# Minibinder design against ribonuclease VapC

A cysteine near the end of a helix marks this site on ribonuclease VapC from Nitrospirota. Around it lie leucines, a phenylalanine and several acidic side chains. The binder is a helical miniprotein of 92 residues. All structures and binding outcomes described here are computational predictions, not measurements.

Target sequence: MPDYLLDTTIIIDHLRDKSGVPELLERFCSEGGLLCCTPVNIVEVYAGMRDKEKAATDEFLNSLEYYDISREIAGLAGELKRKYSKKGVTLSTPDVLIAATAIKKHLTLVTNNPKHFPIEGLMIYSYER

Starting binder: MEDLRRRKEEFARGGMPLEELERASDEVLRELRRRFEEASRRVDFALMNEIMQLTYELTKVSRKLNSAIAHHFFNQLIKFRTAYRRLLDAVQ

Here is the predicted structure of the unmutated complex.
């Protein structure tokens, strides 16, 4: 049973009851999968939230399994960025940090932008927004 | 749980006077909270999920019940499942 790392957009859609995401996360949880996040997700969600969303945002983020970005994860993220740059693909630092976390922690990344993550060894669950 | 699903159908039909809808919604909310707490004490994830799903459906047919309540139940379910997984992992 997969455990899932939630991309920032999925978290926002959940909080706003959009795009079938509440039903999707409900299904993951009912099947026994953990729902996880990183500091990158925390930063981006708080930066983009509406004032009225603070309480709900706090509660939901606090309910997720949180993975810090260790020195090992940061190192892997840097190597991924370097590797794909050599192939002509520029990956953003937020994206490689998220991808490296998913790889190191054996998580499936949930995203509606799978083209942002053309990374070998990354398990992706893609859904339509 | 059939009794609460019947209440959902009643709310979905509409036409209930505002005072009656508010009272019925309050009664349903109290019962949902009570059953969720009991299911959590028994570590009954299936029932917790069923209660959360019904709460979410009810928010679509009763303005007194908003999505914040369903989100709260979902957040609690996530936390319990995570704690349970950690306990099982610690046993090796």
């Amino acid at each position: 049973m997969p455990d899932y790392l939630l991309d920032t957009t999925i978290i926002i859609d959940h909080l706003r009851d959009k795009s079938g995401v509440p039903e999707l996360l409900e299904r993951f949880c009912s099947e026994g999968g953990l729902l996880c996040c990183t500091p990158v997700n925390i930063v981006e969600v708080y930066a983009g939230m509406r004032d009225k969303e603070k309480a709900a945002t706090d509660e939901f983020l606090n309910s997720l399994e949180y993975y810090d970005i260790s020195r090992e994860i940061a190192g892997l993220a840097g190597e991924l960025k370097r590797k794909y740059s050599k192939k002509g693909v520029t990956l953003s630092t937020p994206d490689v940090l998220i991808a490296a976390t998913a790889i190191k922690k054996h998580l499936t990344l949930v995203t509606n932008n799978p083209k942002h993550f053309p990374i070998e060894g990354l398990m992706i669950y893609s859904y339509e927004r | 749980m059939e009794d609460l699903r019947r209440r959902k159908e009643e709310f979905a039909r509409g036409g209930m006077p505002l005072e009656e809808l508010e009272r019925a919604s309050d009664e349903v909310l109290r019962e949902l909270r009570r059953r969720f707490e009991e299911a959590s004490r028994r570590v009954d994830f299936a029932l917790m999920n069923e209660i959360m799903q019904l709460t979410y459906e009810l928010t679509k047919v009763s303005r007194k019940l908003n999505s914040a309540i369903a989100h709260h139940f979902f957040n609690q379910l996530i936390k319990f499942r995570t704690a349970y997984r950690r306990l099982l992992d610690a046993v090796q």

At the start, binder helix 4 lies across target Cys29, Leu35, Phe60 and Ser63, while binder helix 3 meets target Pro22, Glu23 and Glu26. Each step mutates the current lead, meaning the best binder so far, and is compared with it.

## Step 1: M52E and I78P

Together, M52E and I78P give a large predicted loss. In the starting binder, Met52 on helix 3 rests against target Glu26, and Ile78 on helix 4 against target Leu35 and Ser63. The variant cannot be placed reliably on the target. Glutamate may repel the nearby acid, and proline may disrupt helix 4, but their effects cannot be separated.

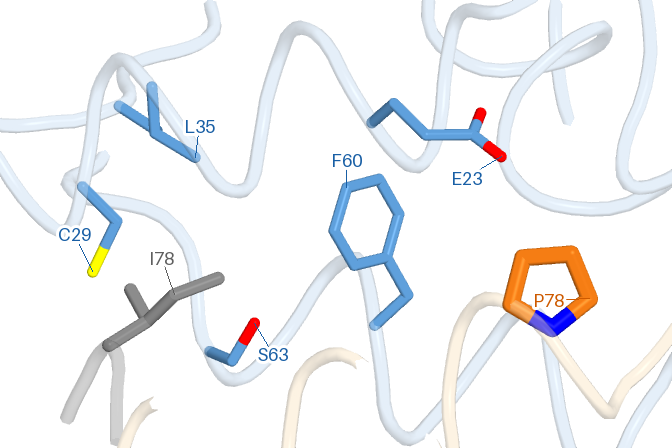
I78P laid onto the earlier pose, with the old side chain gray, the new one orange, and target Cys29, Leu35, Phe60 and Ser63 blue. Dashes in these pictures mark polar contacts in a single prediction; only those that persist from model to model count as bonds in the text.

## Step 2: Q76H and I78Y

The variant with Q76H and I78Y is predicted to bind worse. Binder Gln76 only grazes target Glu59, and histidine keeps no regular contact. Tyrosine reaches further than isoleucine, adding target Cys29 and Leu64 and hydrogen bonding to the backbone of target Leu35 and Glu65. Helix 3 contacts also rearrange, so accommodating the ring may cost more than it returns.

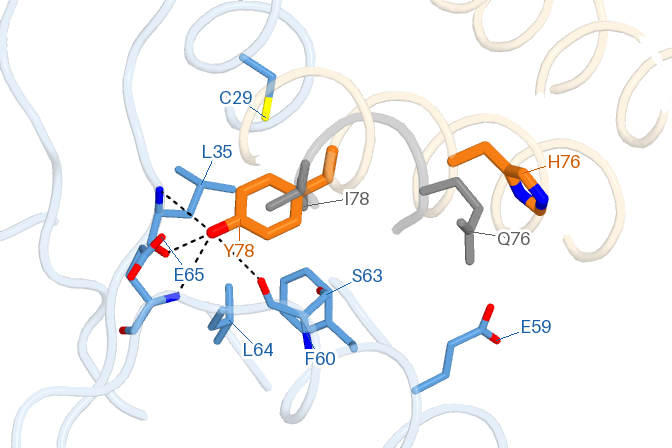
I78Y and Q76H with target Cys29, Leu35, Glu59, Ser63, Leu64 and Glu65.

## Step 3: R86A

R86A is predicted to weaken binding. Binder Arg86, near the end of helix 4, forms a salt bridge with target Glu65, which the short, neutral alanine cannot replace. A new hydrogen bond from binder Asn75 to target Glu59 apparently does not compensate.

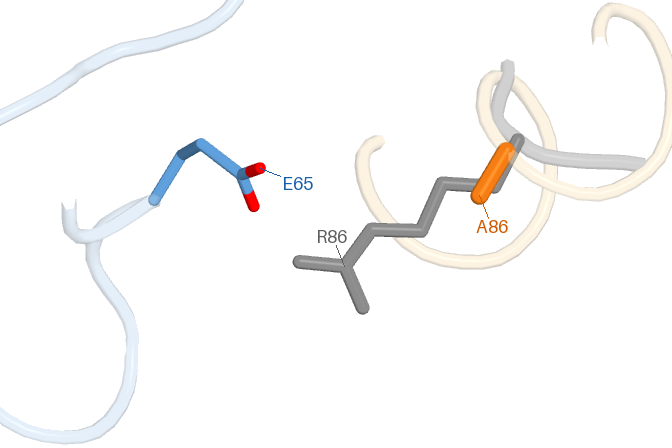
R86A beside target Glu65.

## Step 4: M52Y and F74D

With M52Y and F74D, the predicted effect is strongly negative. Binder Phe74 nestles among target His14, Leu25, Glu26, Cys29, Leu35 and Phe60, and the variant has no dependable binding mode. Putting a carboxylate in this largely nonpolar pocket is a likely cause, although the bulkier tyrosine beside target Glu26 may contribute.

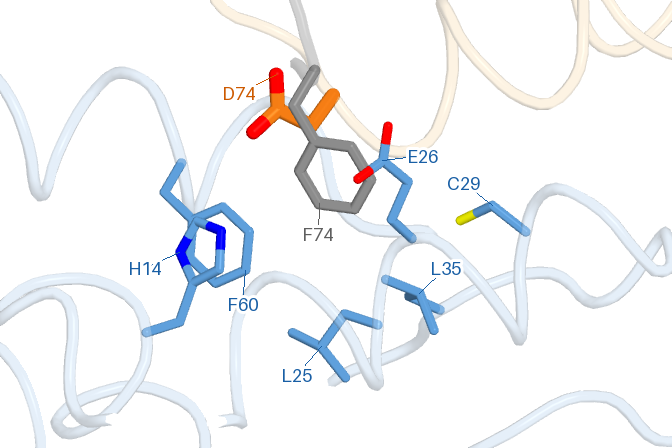
F74D among target His14, Leu25, Glu26, Cys29, Leu35 and Phe60.

## Step 5: R81K and R85N

R81K and R85N, both on helix 4, bring a large predicted gain and pass into the current lead. Lysine preserves the packing against target Cys29 and the hydrogen bond to its backbone. Asparagine gives up a salt bridge with target Asp3 and only brushes target Gly32 and Leu34.

On binder helix 3, Tyr56 and Thr59 take over from Met52 and Gln53 against target Glu26, and the tyrosine also reaches target Ser30. The shorter side chains may let the binder settle differently, but neither mutation can be credited alone.

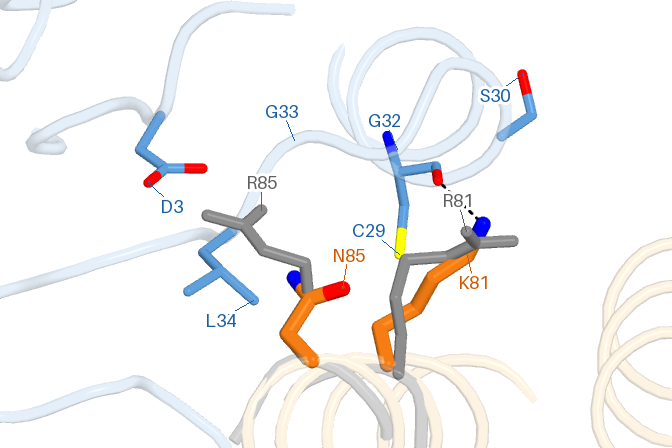
R81K and R85N with target Asp3, Cys29, Gly32 and Leu34.

## Step 6: Y56L and I78L

Y56L with I78L leaves predicted binding about the same, and neither is kept. Binder Leu56 still meets target Ser30 but loses target Glu26. Binder Leu78 retains target Leu35, Phe60 and Ser63 while losing Leu64. New contacts, from binder Phe74 to target Phe60 and from binder Thr82 to target Glu65, may offset these losses.

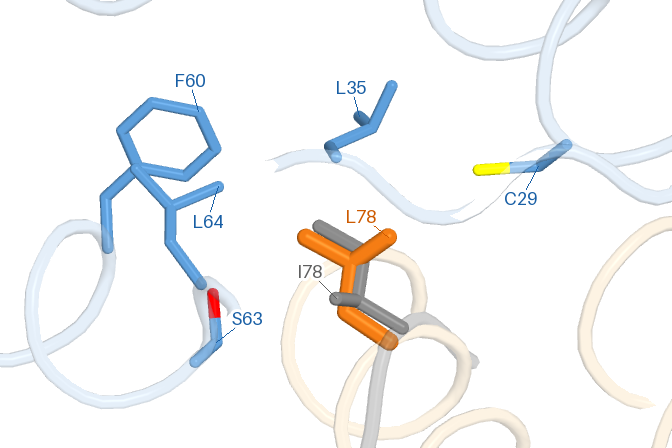
I78L with target Leu35, Phe60, Ser63 and Leu64.

## Step 7: T82I

T82I is predicted to strengthen binding and joins R81K and R85N in the current lead. On helix 4, threonine only skims target Leu34 and Glu65, whereas isoleucine packs against that glutamate, plausibly using the nonpolar carbons that even an acidic side chain offers. Binder Asn75 also gains a hydrogen bond to target Glu59.

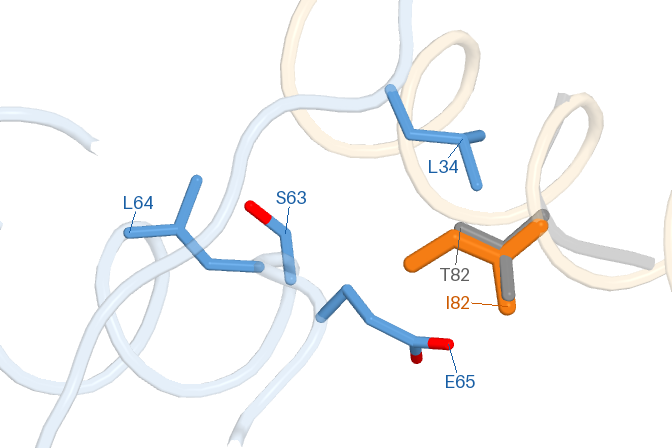
T82I near target Leu34 and Glu65.

## Step 8: T59F and I78V

The combination of T59F and I78V comes out far behind in the prediction. Phenylalanine lies against target Glu26, as threonine does. Valine, one carbon smaller than isoleucine, keeps target Ser63 but loses target Leu35, Phe60 and Leu64. An underfilled hydrophobic patch is the likelier explanation, though the two mutations are not tested apart.

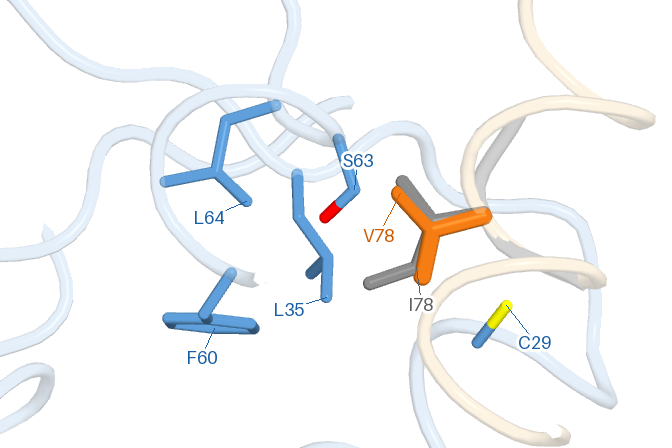
I78V with target Leu35, Phe60, Ser63 and Leu64.

## Step 9: R63F

The predicted effect of R63F is negative. In the current lead, Arg63 on helix 3 forms salt bridges with target Asp17 and Glu26. Phenylalanine trades these for packing against target Pro22, which seems only a partial replacement. Binder His71 also loses its hydrogen bond to target His14.

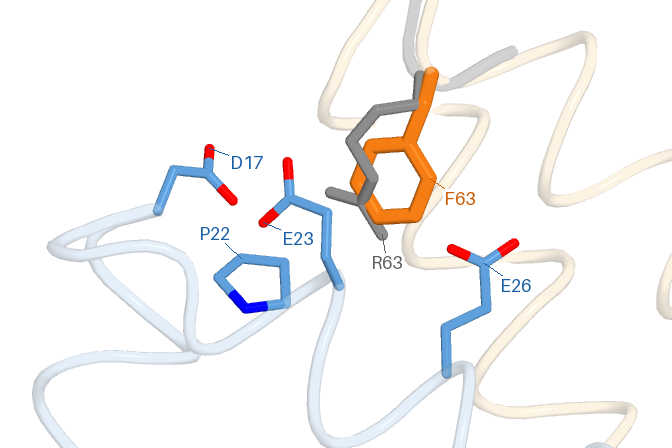
R63F with target Asp17, Pro22 and Glu26.

## Step 10: R63D

R63D is predicted to bind far worse, and its position on the target becomes uncertain. Aspartate cannot reproduce the arginine's bridges to target Asp17 and Glu26. It brings negative charge to an acidic surface, on a side chain perhaps too short to turn that charge away.

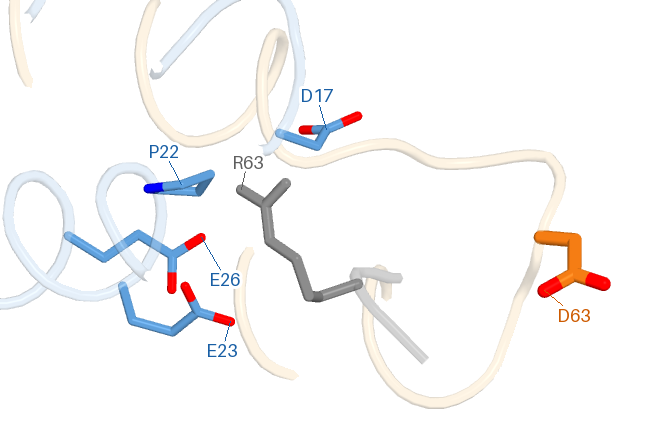
R63D laid onto the earlier pose, near target Asp17, Glu23 and Glu26.

## Step 11: R63L and I78S

A large predicted loss follows from R63L and I78S. No reliable complex emerges, so the explanation rests on chemistry. Leucine cannot form salt bridges with target Asp17 and Glu26, and small, polar serine is poorly suited to covering target Leu35, Phe60 and Leu64. Either mutation, or both, could be responsible.

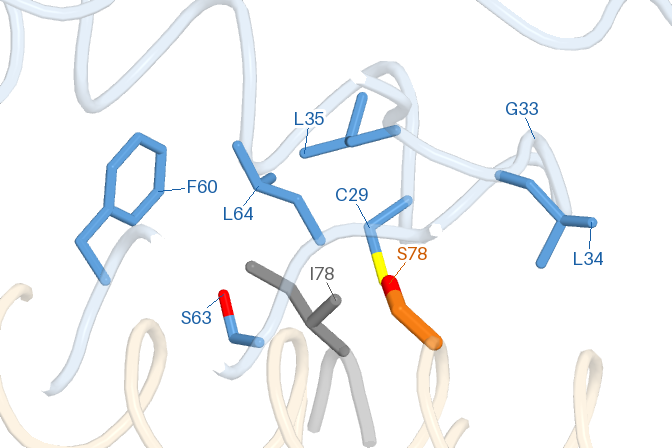
I78S with target Leu35, Phe60, Ser63 and Leu64.

## Step 12: S62M and K81Q

S62M and K81Q come out roughly level in the prediction, so the current lead stands. Binder position 62, on helix 3, has no lasting target contact with either side chain. Glutamine exchanges the lysine's contacts with target Cys29 for packing against target Gly32 and Leu34, which suggests some freedom at binder position 81.

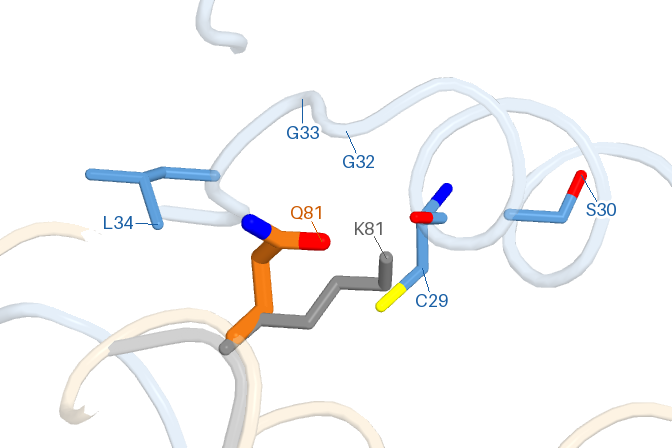
K81Q near target Cys29, Gly32 and Leu34.

## Step 13: H71L

H71L is predicted to weaken binding sharply. Binder His71, on helix 4, hydrogen bonds to target His14 and Asp17 and also leans against that histidine. The leucine side chain cannot make these bonds and only grazes target His14, Leu15, Ala56 and Phe60. The hydrogen bond from binder Asn75 to target Glu59 disappears too. This part of the site appears to need a polar partner.

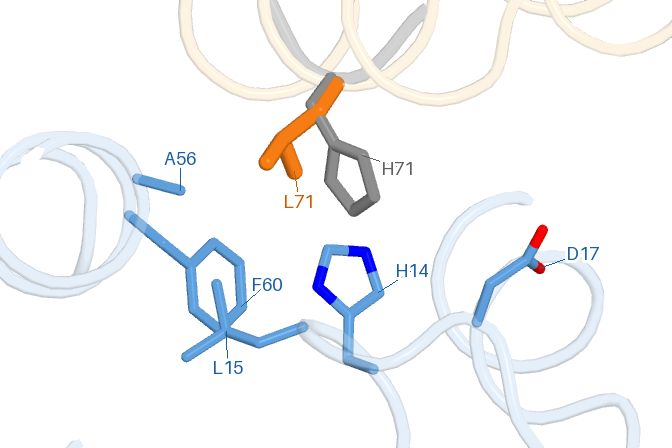
H71L with target His14, Leu15, Asp17, Ala56 and Phe60.

## Step 14: I82P

For I82P, the prediction is a large loss. Proline still meets target Glu65 and adds target Leu34, while binder Ile78 swaps target Leu64 for Cys29. These contacts do not explain the result. Strain in helix 4 might, since proline lacks the backbone NH that helical hydrogen bonding requires.

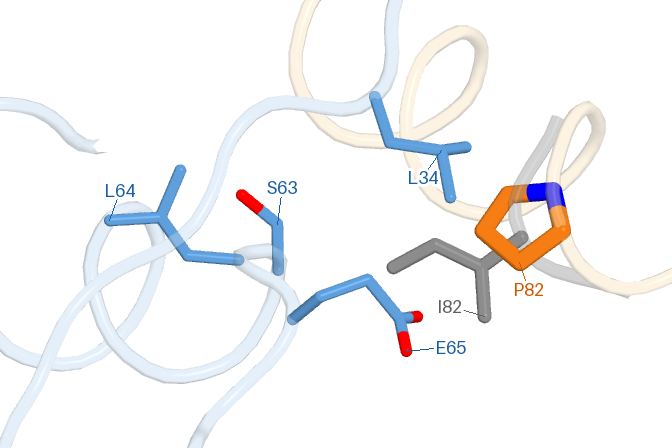
I82P near target Leu34, Leu64 and Glu65.

## Step 15: R63N

R63N falls far behind in the prediction, with no trustworthy placement on the target. Asparagine is neutral, so repulsion alone cannot account for the losses at this position. It probably lacks the reach to replace the arginine's bridges to target Asp17 and Glu26 with any useful contact.

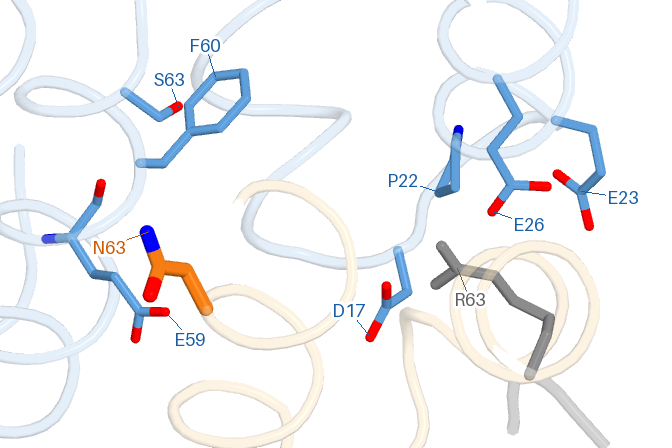
R63N laid onto the earlier pose, near target Asp17, Pro22, Glu23 and Glu26.

## Step 16: R63E

R63E is predicted to bind about as well as the current lead and is not carried forward. The bridges to target Asp17 and Glu26 vanish, and the new glutamate sits near the like charge of the latter. However, binder Lys60 now pairs with target Glu26. This compensation, along with greater length and flexibility than aspartate, may explain why the charge reversal is tolerated.

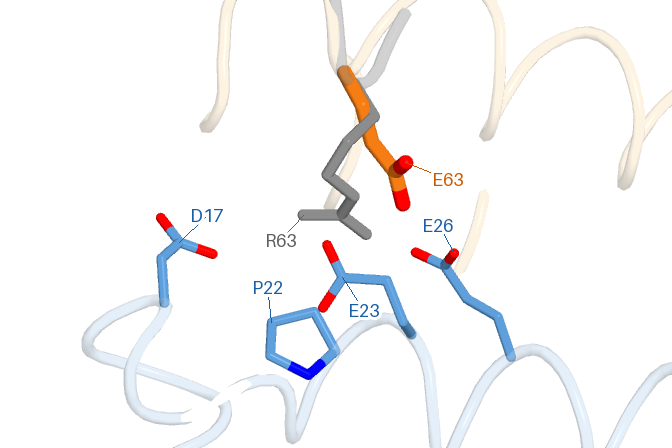
R63E with target Asp17, Glu23 and Glu26.

## Step 17: I78F and R86K

Pairing I78F with R86K has a strongly negative predicted effect and leaves the binding mode unresolved. Phenylalanine may be too bulky for the isoleucine's place against target Leu35, Phe60, Ser63 and Leu64. Lysine keeps the positive charge but may reach target Glu65 less well than arginine. The share of each is unknown.

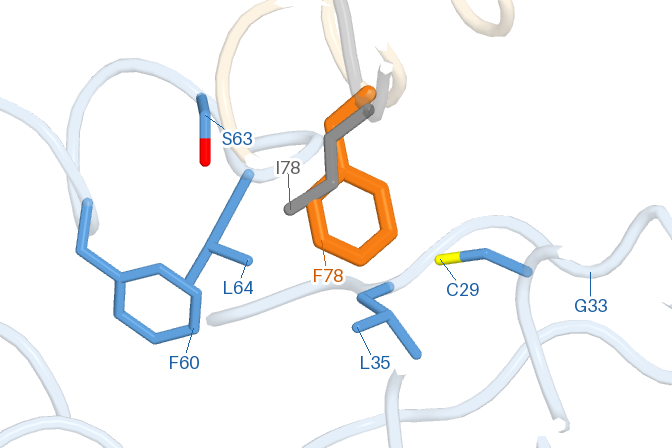
I78F among target Leu35, Phe60, Ser63 and Leu64.

## Step 18: K81Q and I82G

With K81Q and I82G, the design is predicted to bind much worse. Glutamine here preserves the contacts with target Cys29, but glycine hardly reaches target Leu34 and Glu65, and binder Arg63 loses its bridge to target Asp17. Since K81Q is tolerated in step 12, suspicion falls on glycine, which removes packing and tends to destabilize helices.

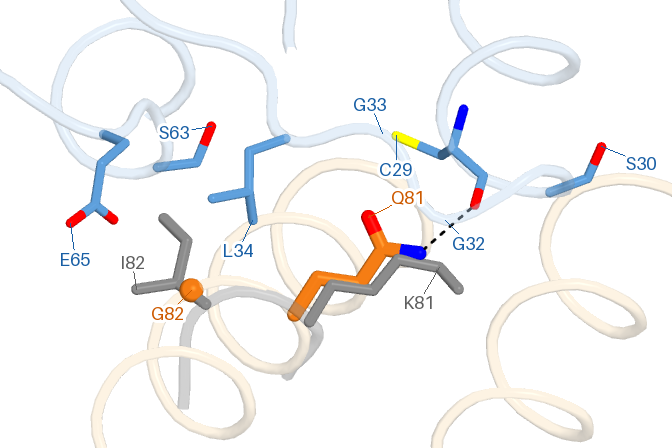
K81Q and I82G with target Cys29, Leu34 and Glu65.

## Step 19: R63Q and I78F

R63Q and I78F produce a large predicted loss, and no well-defined complex results. Glutamine lacks the charge to form salt bridges with target Asp17 and Glu26, and the ring may crowd target Leu35 and Phe60. The parallel with step 17 points toward I78F, although it is never tested alone.

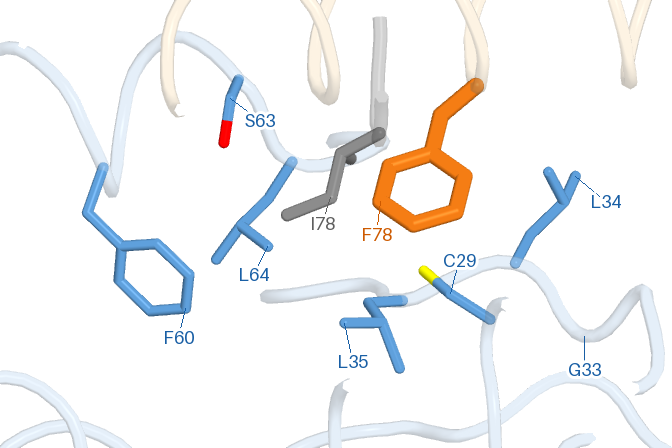
I78F laid onto the earlier pose, among target Leu35, Phe60, Ser63 and Leu64.

## The resulting design

The best design comes from step 7 and carries R81K, T82I and R85N. It is predicted to bind far better than the start, and its interface is modelled with confidence.

Final binder: MEDLRRRKEEFARGGMPLEELERASDEVLRELRRRFEEASRRVDFALMNEIMQLTYELTKVSRKLNSAIAHHFFNQLIKFKIAYNRLLDAVQ

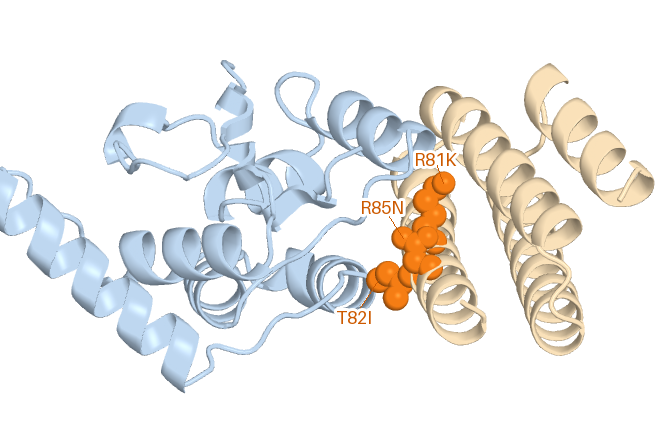
The final complex, with the target pale blue, the binder pale orange, and the side chains changed by R81K, T82I and R85N as orange spheres.

## What this target wants from a binder

The predictions favor a hydrophobic core on binder helix 4, with aromatic Phe74 against target Leu25, Cys29 and Leu35, and isoleucine, or perhaps leucine, at binder position 78 over target Leu35 and Phe60. Variants with smaller, aromatic or proline residues at 78 all fall behind, though each carries a second mutation.

Around that core, they favor polar partners for the target's acids: binder His71 for target Asp17 and its neighbor His14, and binder Arg86 for target Glu65, which binder Ile82 also covers. Binder Ser67, His72 and Asn75 add hydrogen bonds whose importance is untested. Binder Lys81 and Asn85 are favored as a pair, with binder Tyr56 and Thr59 resting on target Glu26. At binder position 63, arginine bridges target Asp17 and Glu26, yet glutamate does about as well, so length and flexibility may matter alongside charge.

The predictions argue against short polar residues or phenylalanine at binder position 63, leucine at 71, alanine at 86 and probably an acid at 74, as well as proline or glycine along the contact face of helix 4.